A minibinder against an Acinetobacter BLUF domain-containing protein

The surface covered on the target, a BLUF domain-containing protein from Acinetobacter, consisted of a helical stretch and the strands and loops beside it. It presented aliphatic and aromatic side chains next to acidic ones, and a 73-residue minibinder lay against it mainly through its first and third helices. All structures here were modeled, and every verdict on binding was a prediction from the modeled interface, not a measurement.

Target sequence: MNMFHTKKWYFVKGVSRVKLHALCYCSVRRGSHENLLDEIHDILEVAKKFNKKHNITGVLYYSEGRFFQYIEGLERVIEDLFDHIAVDPRHHYVHYFGTNLIYERRFSGWSMKYVQKNSRVELFFKNRGEKTLMSLGLNESNLPDFLDELVLAE

Starting binder sequence: SEEEDTEEFINIAIMIISEASRVELSEEANRELFARFREAIRRRGVNPGRLSREGRRELLMDLEEIFQEFLRQ

Structure prediction before any mutation:
């Protein structure tokens, strides 16, 4: 159950109001390095098609064998999608951070933005005394800042 | 778009090749390799987003050769 039930439909000009939610998770990739290119390609191709069809936006981050994904859309739709993602054999040790009501999309215009290890994200970790996503220990206090860095990543 | 698909492919290719080669690239080296990979793809007239699995692997092999030549600088 979503803990933010006090939030209501909010205004979209010229259309009926719709509640937006977001969820995210991190996980560990399963697979050999030789399959990495095809796996990322296939994940992004499928995600972009599905997300565009279902009005989902989001970001996929990959670094050093770890995935992080954040998606935005209708609650039932994104939770059903996550149920399929959670059992995907291409990863394991899936850590779900929950589903929360949001007021606006962070990744509007991106059916699935792809971000990999880069200097911006590395600096984000270093400023917090960490080297990796795993050692950072994502939680409710640092997750918004991490998402902001992913929005700005190129 | 085709431009976005190409840039996405190039970023993934650089990551894969650099990790396989156990090389850490500076931002400047990464930018230079990106430009070389973009030009190589342009010359071949391919759209990486529309290539078959075999086509993507062949392209990756071609880009790896460019990467290794770059390292010999």
């Amino acid at each position: 159950m979503n803990m933010f039930h006090t939030k209501k439909w909010y205004f979209v000009k010229g259309v009926s109001r719709v509640k937006l939610h977001a969820l995210c998770y991190c996980s560990v990739r399963r697979g050999s390095h030789e399959n990495l290119l095809d796996e990322i390609h296939d994940i992004l191709e499928v995600a972009k098609k599905f997300n565009k069809k279902h009005n989902i936006t989001g970001v996929l981050y990959y670094s050093e064998g770890r995935f992080f994904q954040y998606i935005e859309g209708l609650e039932r739709v994104i939770e059903d999608l996550f149920d399929h993602i959670a059992v995907d054999p291409r990863h394991h040790y899936v850590h779900y951070f929950g589903t929360n009501l949001i007021y606006e999309r962070r990744f509007s215009g991106w059916s699935m933005k792809y971000v990999q290890k880069n200097s911006r994200v590395e600096l984000f970790f270093k400023n917090r005394g960490e080297k990796t996503l795993m050692s950072l220990g994502l939680n409710e206090s640092n997750l918004p800042d991490f998402l902001d860095e992913l929005v700005l990543a190129e | 778009s085709e431009e976005e698909d190409t840039e996405e492919f190039i970023n993934i290719a650089i990551m894969i090749i650099s990790e396989a080669s156990r090389v850490e690239l500076s931002e400047e080296a990464n930018r230079e390799l990106f430009a070389r990979f973009r030009e190589a793809i342009r010359r071949r007239g391919v759209n990486p987003g529309r290539l078959s699995r075999e086509g993507r692997r062949e392209l990756l092999m071609d880009l790896e050769e460019i990467f290794q030549e770059f390292l010999r600088q």

Each mutant was made from, and compared with, the parent sequence, meaning the best design up to that point. All edits were in the binder, and they were carried forward only when a mutant became the new parent.

The first mutant combined Ile16 to Val, Glu19 to Gly and Arg57 to Gly. In the first helix, Ile16 had rested on target His33, Leu36 and Leu37, and Glu19 on His33; in the third, Arg57 had bonded to target Asn35 and Asp38. Predicted affinity was far lower, and no reliable complex emerged. The glycines probably cost both contacts and helix stability, although no edit could be blamed individually.

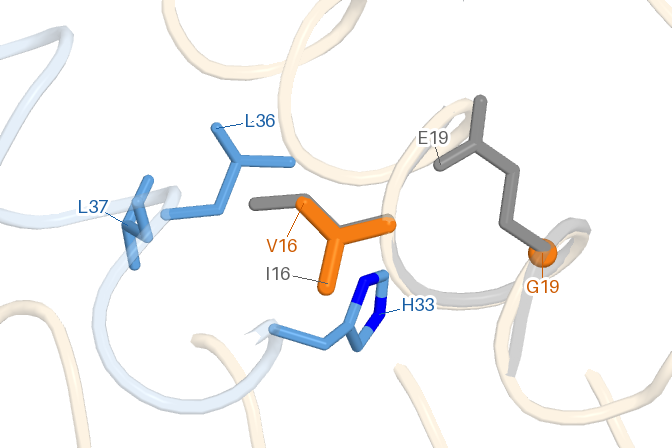
Ile16 to Val and Glu19 to Gly are overlaid on the parent pose near His33, Leu36 and Leu37, with old side chains gray, new ones orange and target residues blue. In every panel, a dashed line is a polar contact in that particular model; some don't hold up in repeat predictions, and the text doesn't count them.

Arg50 to Glu reversed the charge of a loop residue that had no lasting contact with the target. Computed binding stayed about level, and the parent sequence was kept. The glutamate found no regular partner either, suggesting that charge mattered little here.

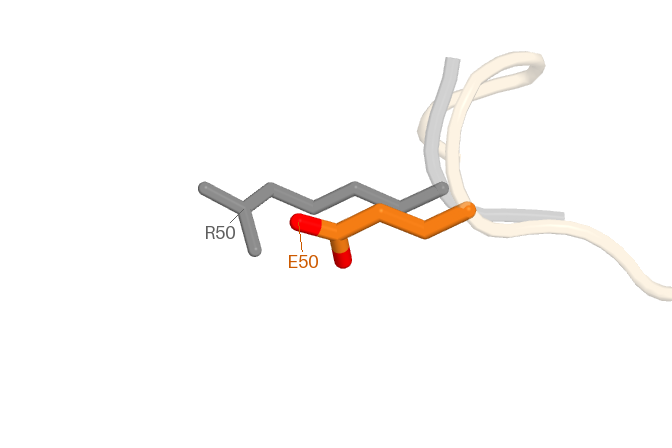
Arg50 to Glu is shown with no target residue near enough to draw.

Pro48 to Ser, Arg56 to Leu and Leu60 to Ile were made together. The loop proline had only grazed target His41. In the third helix, Arg56 had formed a salt bridge with target Asp38 and a hydrogen bond to His41, while Leu60 lay against Leu37. The combination was computed to be unfavorable, and the binder's placement became uncertain. Loss of the arginine's charge was one plausible cause among the three edits.

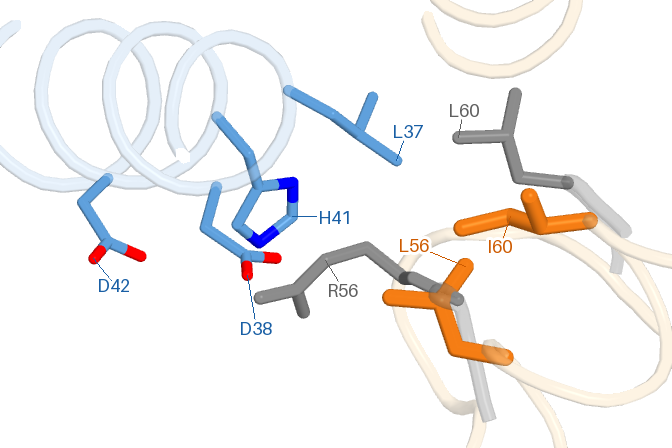
Arg56 to Leu and Leu60 to Ile are overlaid on the parent pose beside target Leu37, Asp38, His41 and Asp42.

Met15 to Val shortened a first-helix side chain that had leaned on target Tyr62 and Gln116. Computed binding went down. With no dependable model of the new contacts, it could only be inferred that a short, branched residue fitted less well among the starting design's other side chains.

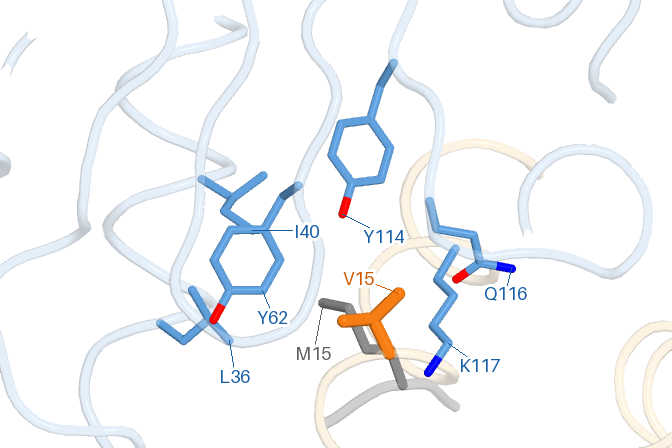
Met15 to Val appears among target residues including Tyr62, Tyr114 and Gln116.

Ile12 to Val removed a single carbon from a first-helix residue nestled among target Leu37, Ile40 and Tyr114. This mutant had a much lower predicted affinity and no well-defined binding mode. Hydrophobic packing depends on close fit, and valine may have been too small to fill the patch.

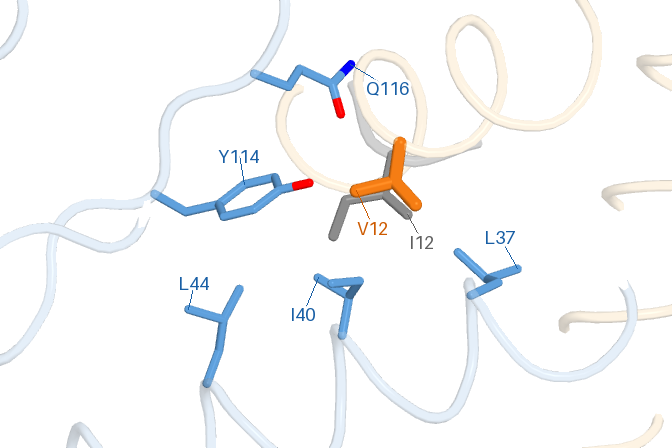
Ile12 to Val is shown with target Leu37, Ile40, Leu44, Tyr114 and Gln116.

Another mutant carried Asn11 to Thr, Gly49 to Tyr and Arg53 to His. Asn11 had made a backbone hydrogen bond with target Gln116, the loop residue Gly49 had brushed His41, and Arg53 in the third helix had paired with Asp38 and Asp42. The set was computed to be strongly unfavorable, leaving the new contacts unresolved. Histidine, shorter and mostly neutral, was probably a poor partner for the aspartates, though the other edits may have contributed.

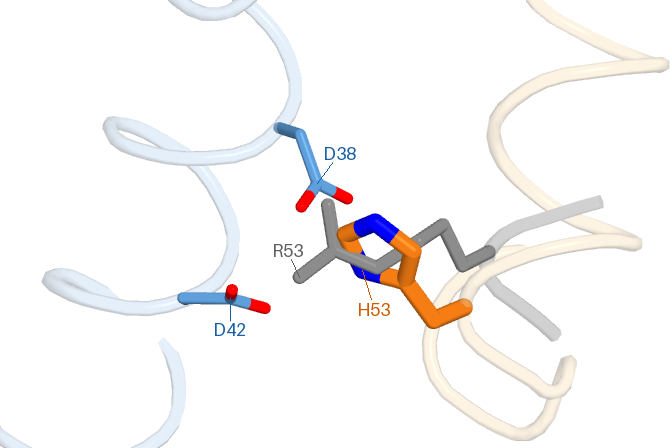
Arg53 to His is drawn opposite target Asp38 and Asp42.

Arg57 to Tyr replaced the side chain that had hydrogen-bonded to target Asn35 and formed a salt bridge with Asp38. Computed binding went down sharply, and the binder could not be placed with confidence. Tyrosine can donate a hydrogen bond but has no positive charge, which this site appeared to need.

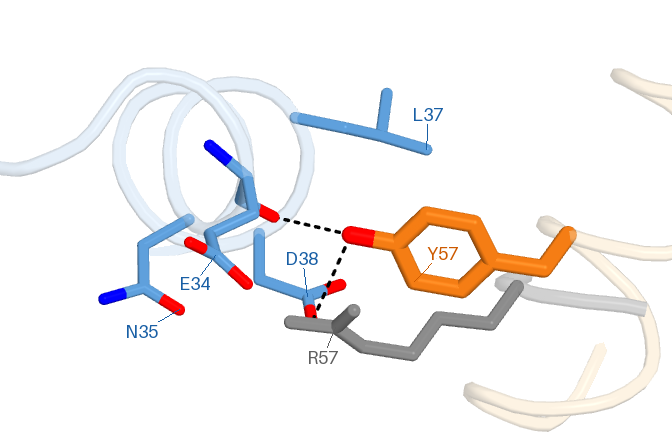
Arg57 to Tyr appears beside target Glu34, Asn35, Leu37 and Asp38.

Next door, Arg56 to Met put a long, neutral side chain where arginine had engaged target Asp38 and His41. Predicted affinity was much lower. No trustworthy arrangement was obtained, but the result implied that length and flexibility could not stand in for the charged guanidinium group.

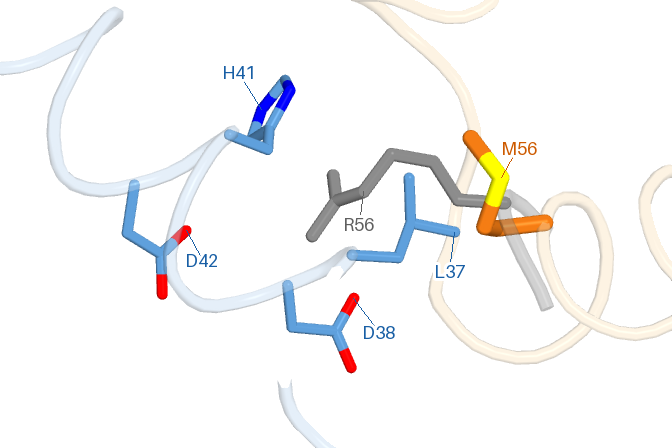
Arg56 to Met is overlaid on the parent pose near target Leu37, Asp38, His41 and Asp42.

Ile10 to Val, Met15 to Val and Ile16 to Val all fell in the first helix. Ile10 had lacked a regular target partner, Met15 had touched target Tyr62 and Gln116, and Ile16 had touched His33, Leu36 and Leu37. Predicted affinity was far higher, and this mutant became the parent sequence. Val15 and Val16 kept their predecessors' partners, while Val10 stayed out of the interface. Binder Glu19 gained packing and a hydrogen bond with target Tyr62, Asn11 exchanged its backbone hydrogen bond with Gln116 for another to the same residue, and Glu8 lost its packing on Tyr114. The smaller side chains may together have let the helix settle differently. Since Val15 alone had been unfavorable, its effect evidently depended on the accompanying edits.

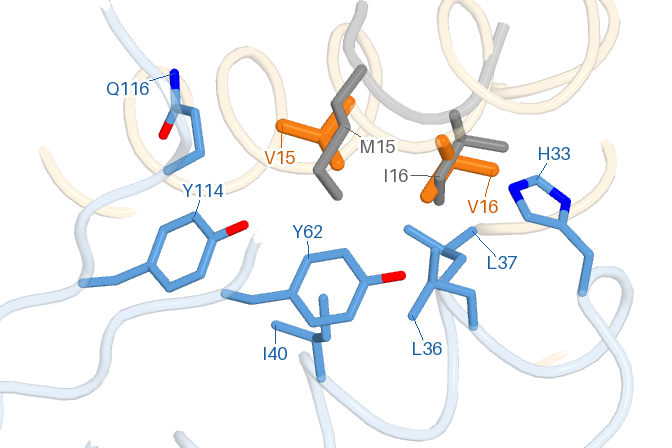
Met15 to Val and Ile16 to Val are shown with target residues including His33, Leu36, Leu37, Tyr62 and Gln116.

Val16 to Ile, Gly45 to Arg and Gly55 to Ala followed. Val16 had sat against target His33, Leu36 and Leu37, whereas neither Gly45 in a loop nor Gly55 in the third helix had a persistent target contact. Computed binding went down steeply, with no convincing complex. The mutant restored the previously unfavorable pairing of Val15 with Ile16, a possible cause, but replacing the glycines could also have disturbed the binder's fold.

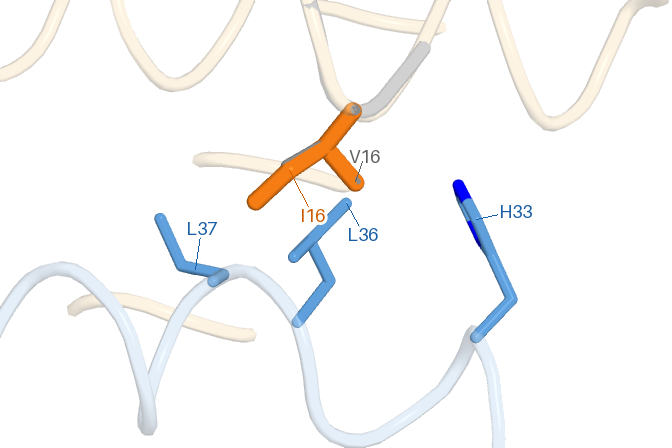
Val16 to Ile is overlaid on the parent pose beside target His33, Leu36 and Leu37.

Arg53 to Asn substituted a short amide for the side chain that had bridged target Asp38 and Asp42. The edit was computed to be highly unfavorable. Asparagine scarcely reached Asp38, and binder Arg56 also lost its salt bridge to that residue. The arginines thus seemed to work as a network, each helping to hold the other against the acidic patch.

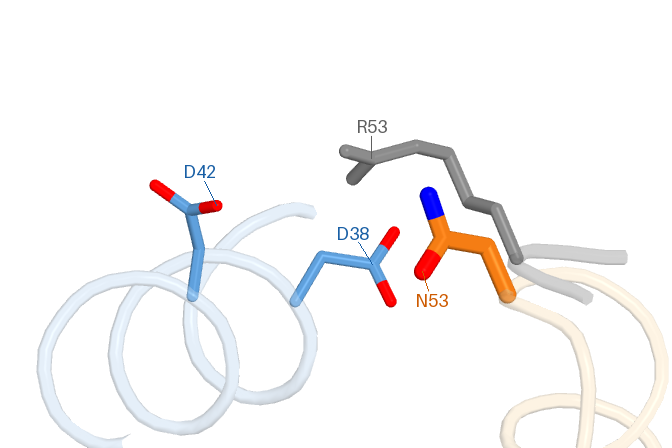
Arg53 to Asn is drawn with target Asp38 and Asp42.

Glu19 to His altered a residue that had lain against target His33 and Tyr62, hydrogen-bonding to Tyr62 and to the backbone of Glu64. The result was a far lower predicted affinity and an uncertain binding geometry. An imidazole ring probably could not reproduce the way the carboxylate accepted hydrogen bonds.

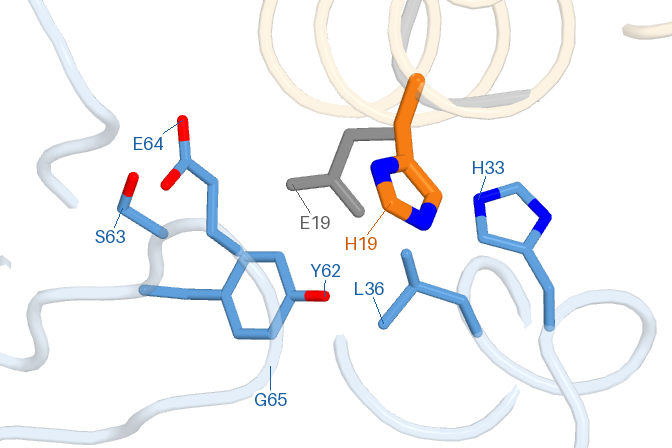
Glu19 to His is overlaid on the parent pose near target residues including His33, Tyr62 and Glu64.

Ala20 to Gly removed a first-helix methyl group that had made only glancing contact with target His33. Computed binding went up, and the edit joined the three valines in the parent sequence. Glycine touched His33 just as lightly, so the contacts did not explain the gain.

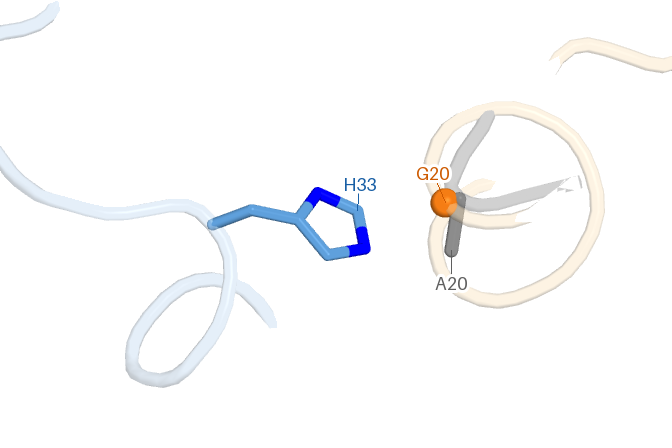
Ala20 to Gly appears next to target His33.

Glu19 to Gly, Glu27 to Asp and Arg57 to Met changed one residue in each helix. Glu19 had bonded to target Tyr62 and the Glu64 backbone, Glu27 to Ser119, and Arg57 to Asn35 and Asp38. Together they were computed to be very unfavorable, and the model gave no firm placement. Each edit could have removed or strained a polar interaction, and their shares could not be separated.

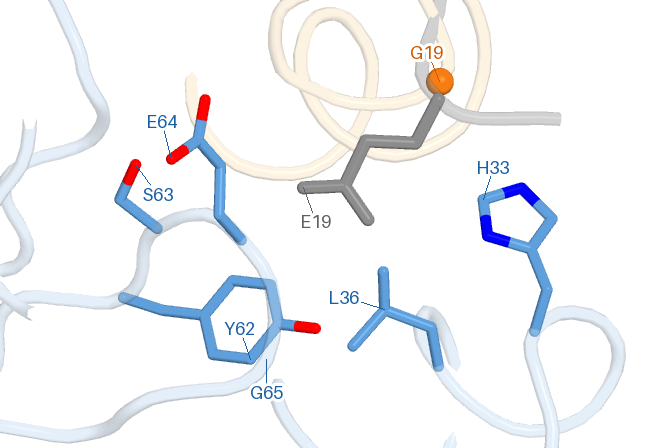
Glu19 to Gly is shown among target His33, Leu36, Tyr62, Ser63, Glu64 and Gly65.

Ile12 to Leu was combined with Glu19 to Asp and Arg53 to Glu. Ile12 had occupied the target patch of Leu37, Ile40 and Tyr114, Glu19 had reached Tyr62 and Glu64, and Arg53 had paired with Asp38 and Asp42. Computed binding went down a long way, and the new contacts could not be assigned. Repulsion between Glu53 and the target aspartates was a likely factor, perhaps compounded by altered shape at position 12 and shorter reach at 19.

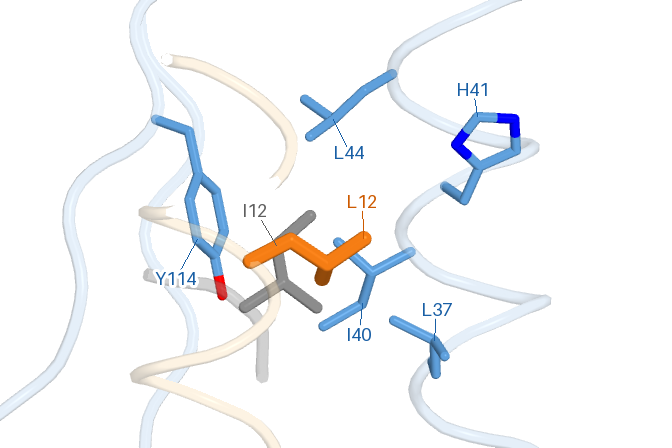
Ile12 to Leu is drawn with target Leu37, Ile40, His41, Leu44 and Tyr114.

Arg56 to Gln placed a neutral, polar side chain where arginine, in this parent sequence, had formed salt bridges with target Asp38 and Asp42 and rested on His41. Predicted affinity came out far lower. Glutamine still lay on His41, but binder Arg53 lost its salt bridge to Asp38, and binder Phe9 and Ile12 traded contact with target Leu37 for His41. Removing the charge appeared to shift the hydrophobic part of the interface as well.

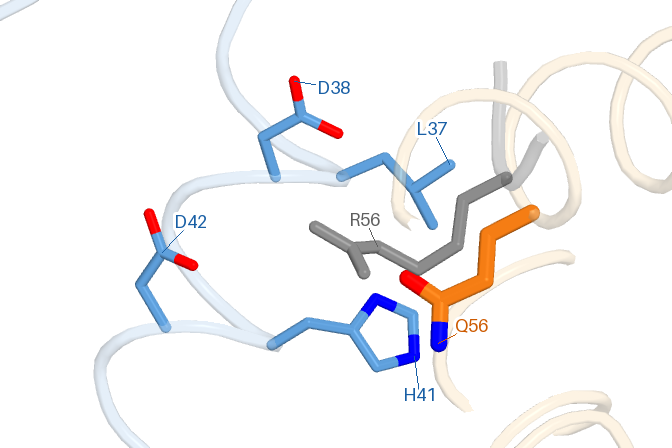
Arg56 to Gln appears beside target Leu37, Asp38, His41 and Asp42.

Arg56 to Ala cut the same partner of target Asp38, His41 and Asp42 back to a methyl group. It too was computed to be strongly unfavorable. Alanine only skimmed target Leu37, binder Ile12 lost its packing there, and the salt bridge from Arg53 to Asp38 again disappeared. The shared pattern pointed to the missing arginine as the cause, more than to any particular replacement.

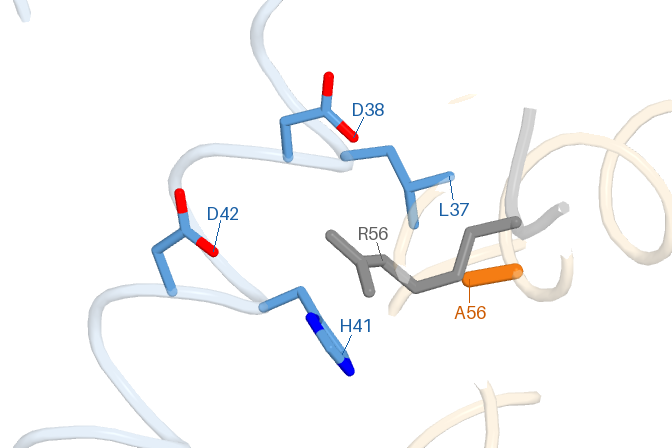
Arg56 to Ala is shown with target Leu37, Asp38, His41 and Asp42.

Glu8 to Met changed a first-helix residue that had touched target Leu44 and formed a salt bridge with Lys48. Predicted affinity was lower. Methionine kept the Leu44 contact, while binder Ile12 gained packing on target His41 and Leu44, and Glu19 on His33. The added packing apparently did not repay the lost charge pair.

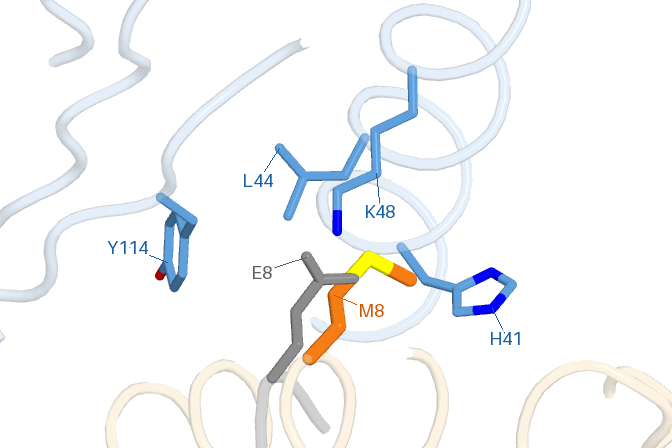
Glu8 to Met is drawn near target His41, Leu44, Lys48 and Tyr114.

The best design overall carried Ile10 to Val, Met15 to Val, Ile16 to Val and Ala20 to Gly. Its predicted affinity was far higher than that of the starting binder, and its interface was modeled with confidence.

Final binder sequence: SEEEDTEEFVNIAIVVISEGSRVELSEEANRELFARFREAIRRRGVNPGRLSREGRRELLMDLEEIFQEFLRQ

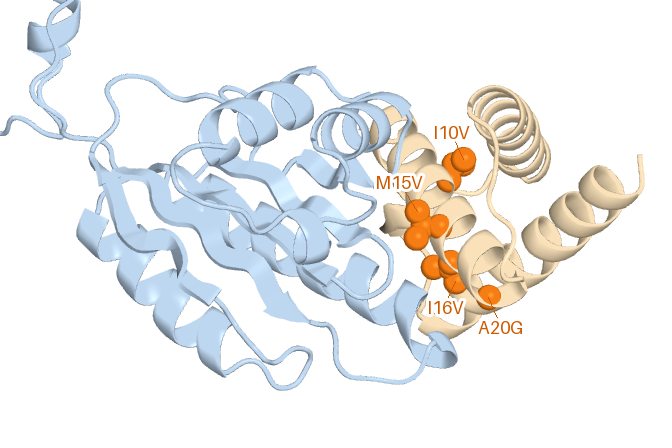
The whole final complex is shown with the target pale blue, the binder pale orange and the side chains that differ from the start as orange spheres.

Against this target, the predictions favored arginines at binder positions 53, 56 and 57, gathered around target Asp38 and extending to Asn35, His41 and Asp42. Beside this charged cluster they favored a close hydrophobic fit, with binder Ile12 on target Leu37, Ile40 and Tyr114. Binder Phe9 and Leu60 also covered Leu37, though neither was tested alone. Farther along the first helix, small side chains were preferred: valines at 15 and 16, introduced as a set with Val10, and glycine at 20.

The predictions also favored glutamate at binder position 19, to accept hydrogen bonds from target Tyr62 and the Glu64 backbone, and at position 8, to pair with Lys48. Binder Asn11, Glu24 and Glu27 made further polar contacts with target Gln116, Lys117 and Ser119, respectively, but their individual worth was not established. The changes to avoid, on this computed evidence, were replacing any of the three arginines, shrinking Ile12, introducing Val15 on its own, and giving up the carboxylate at position 8 or 19.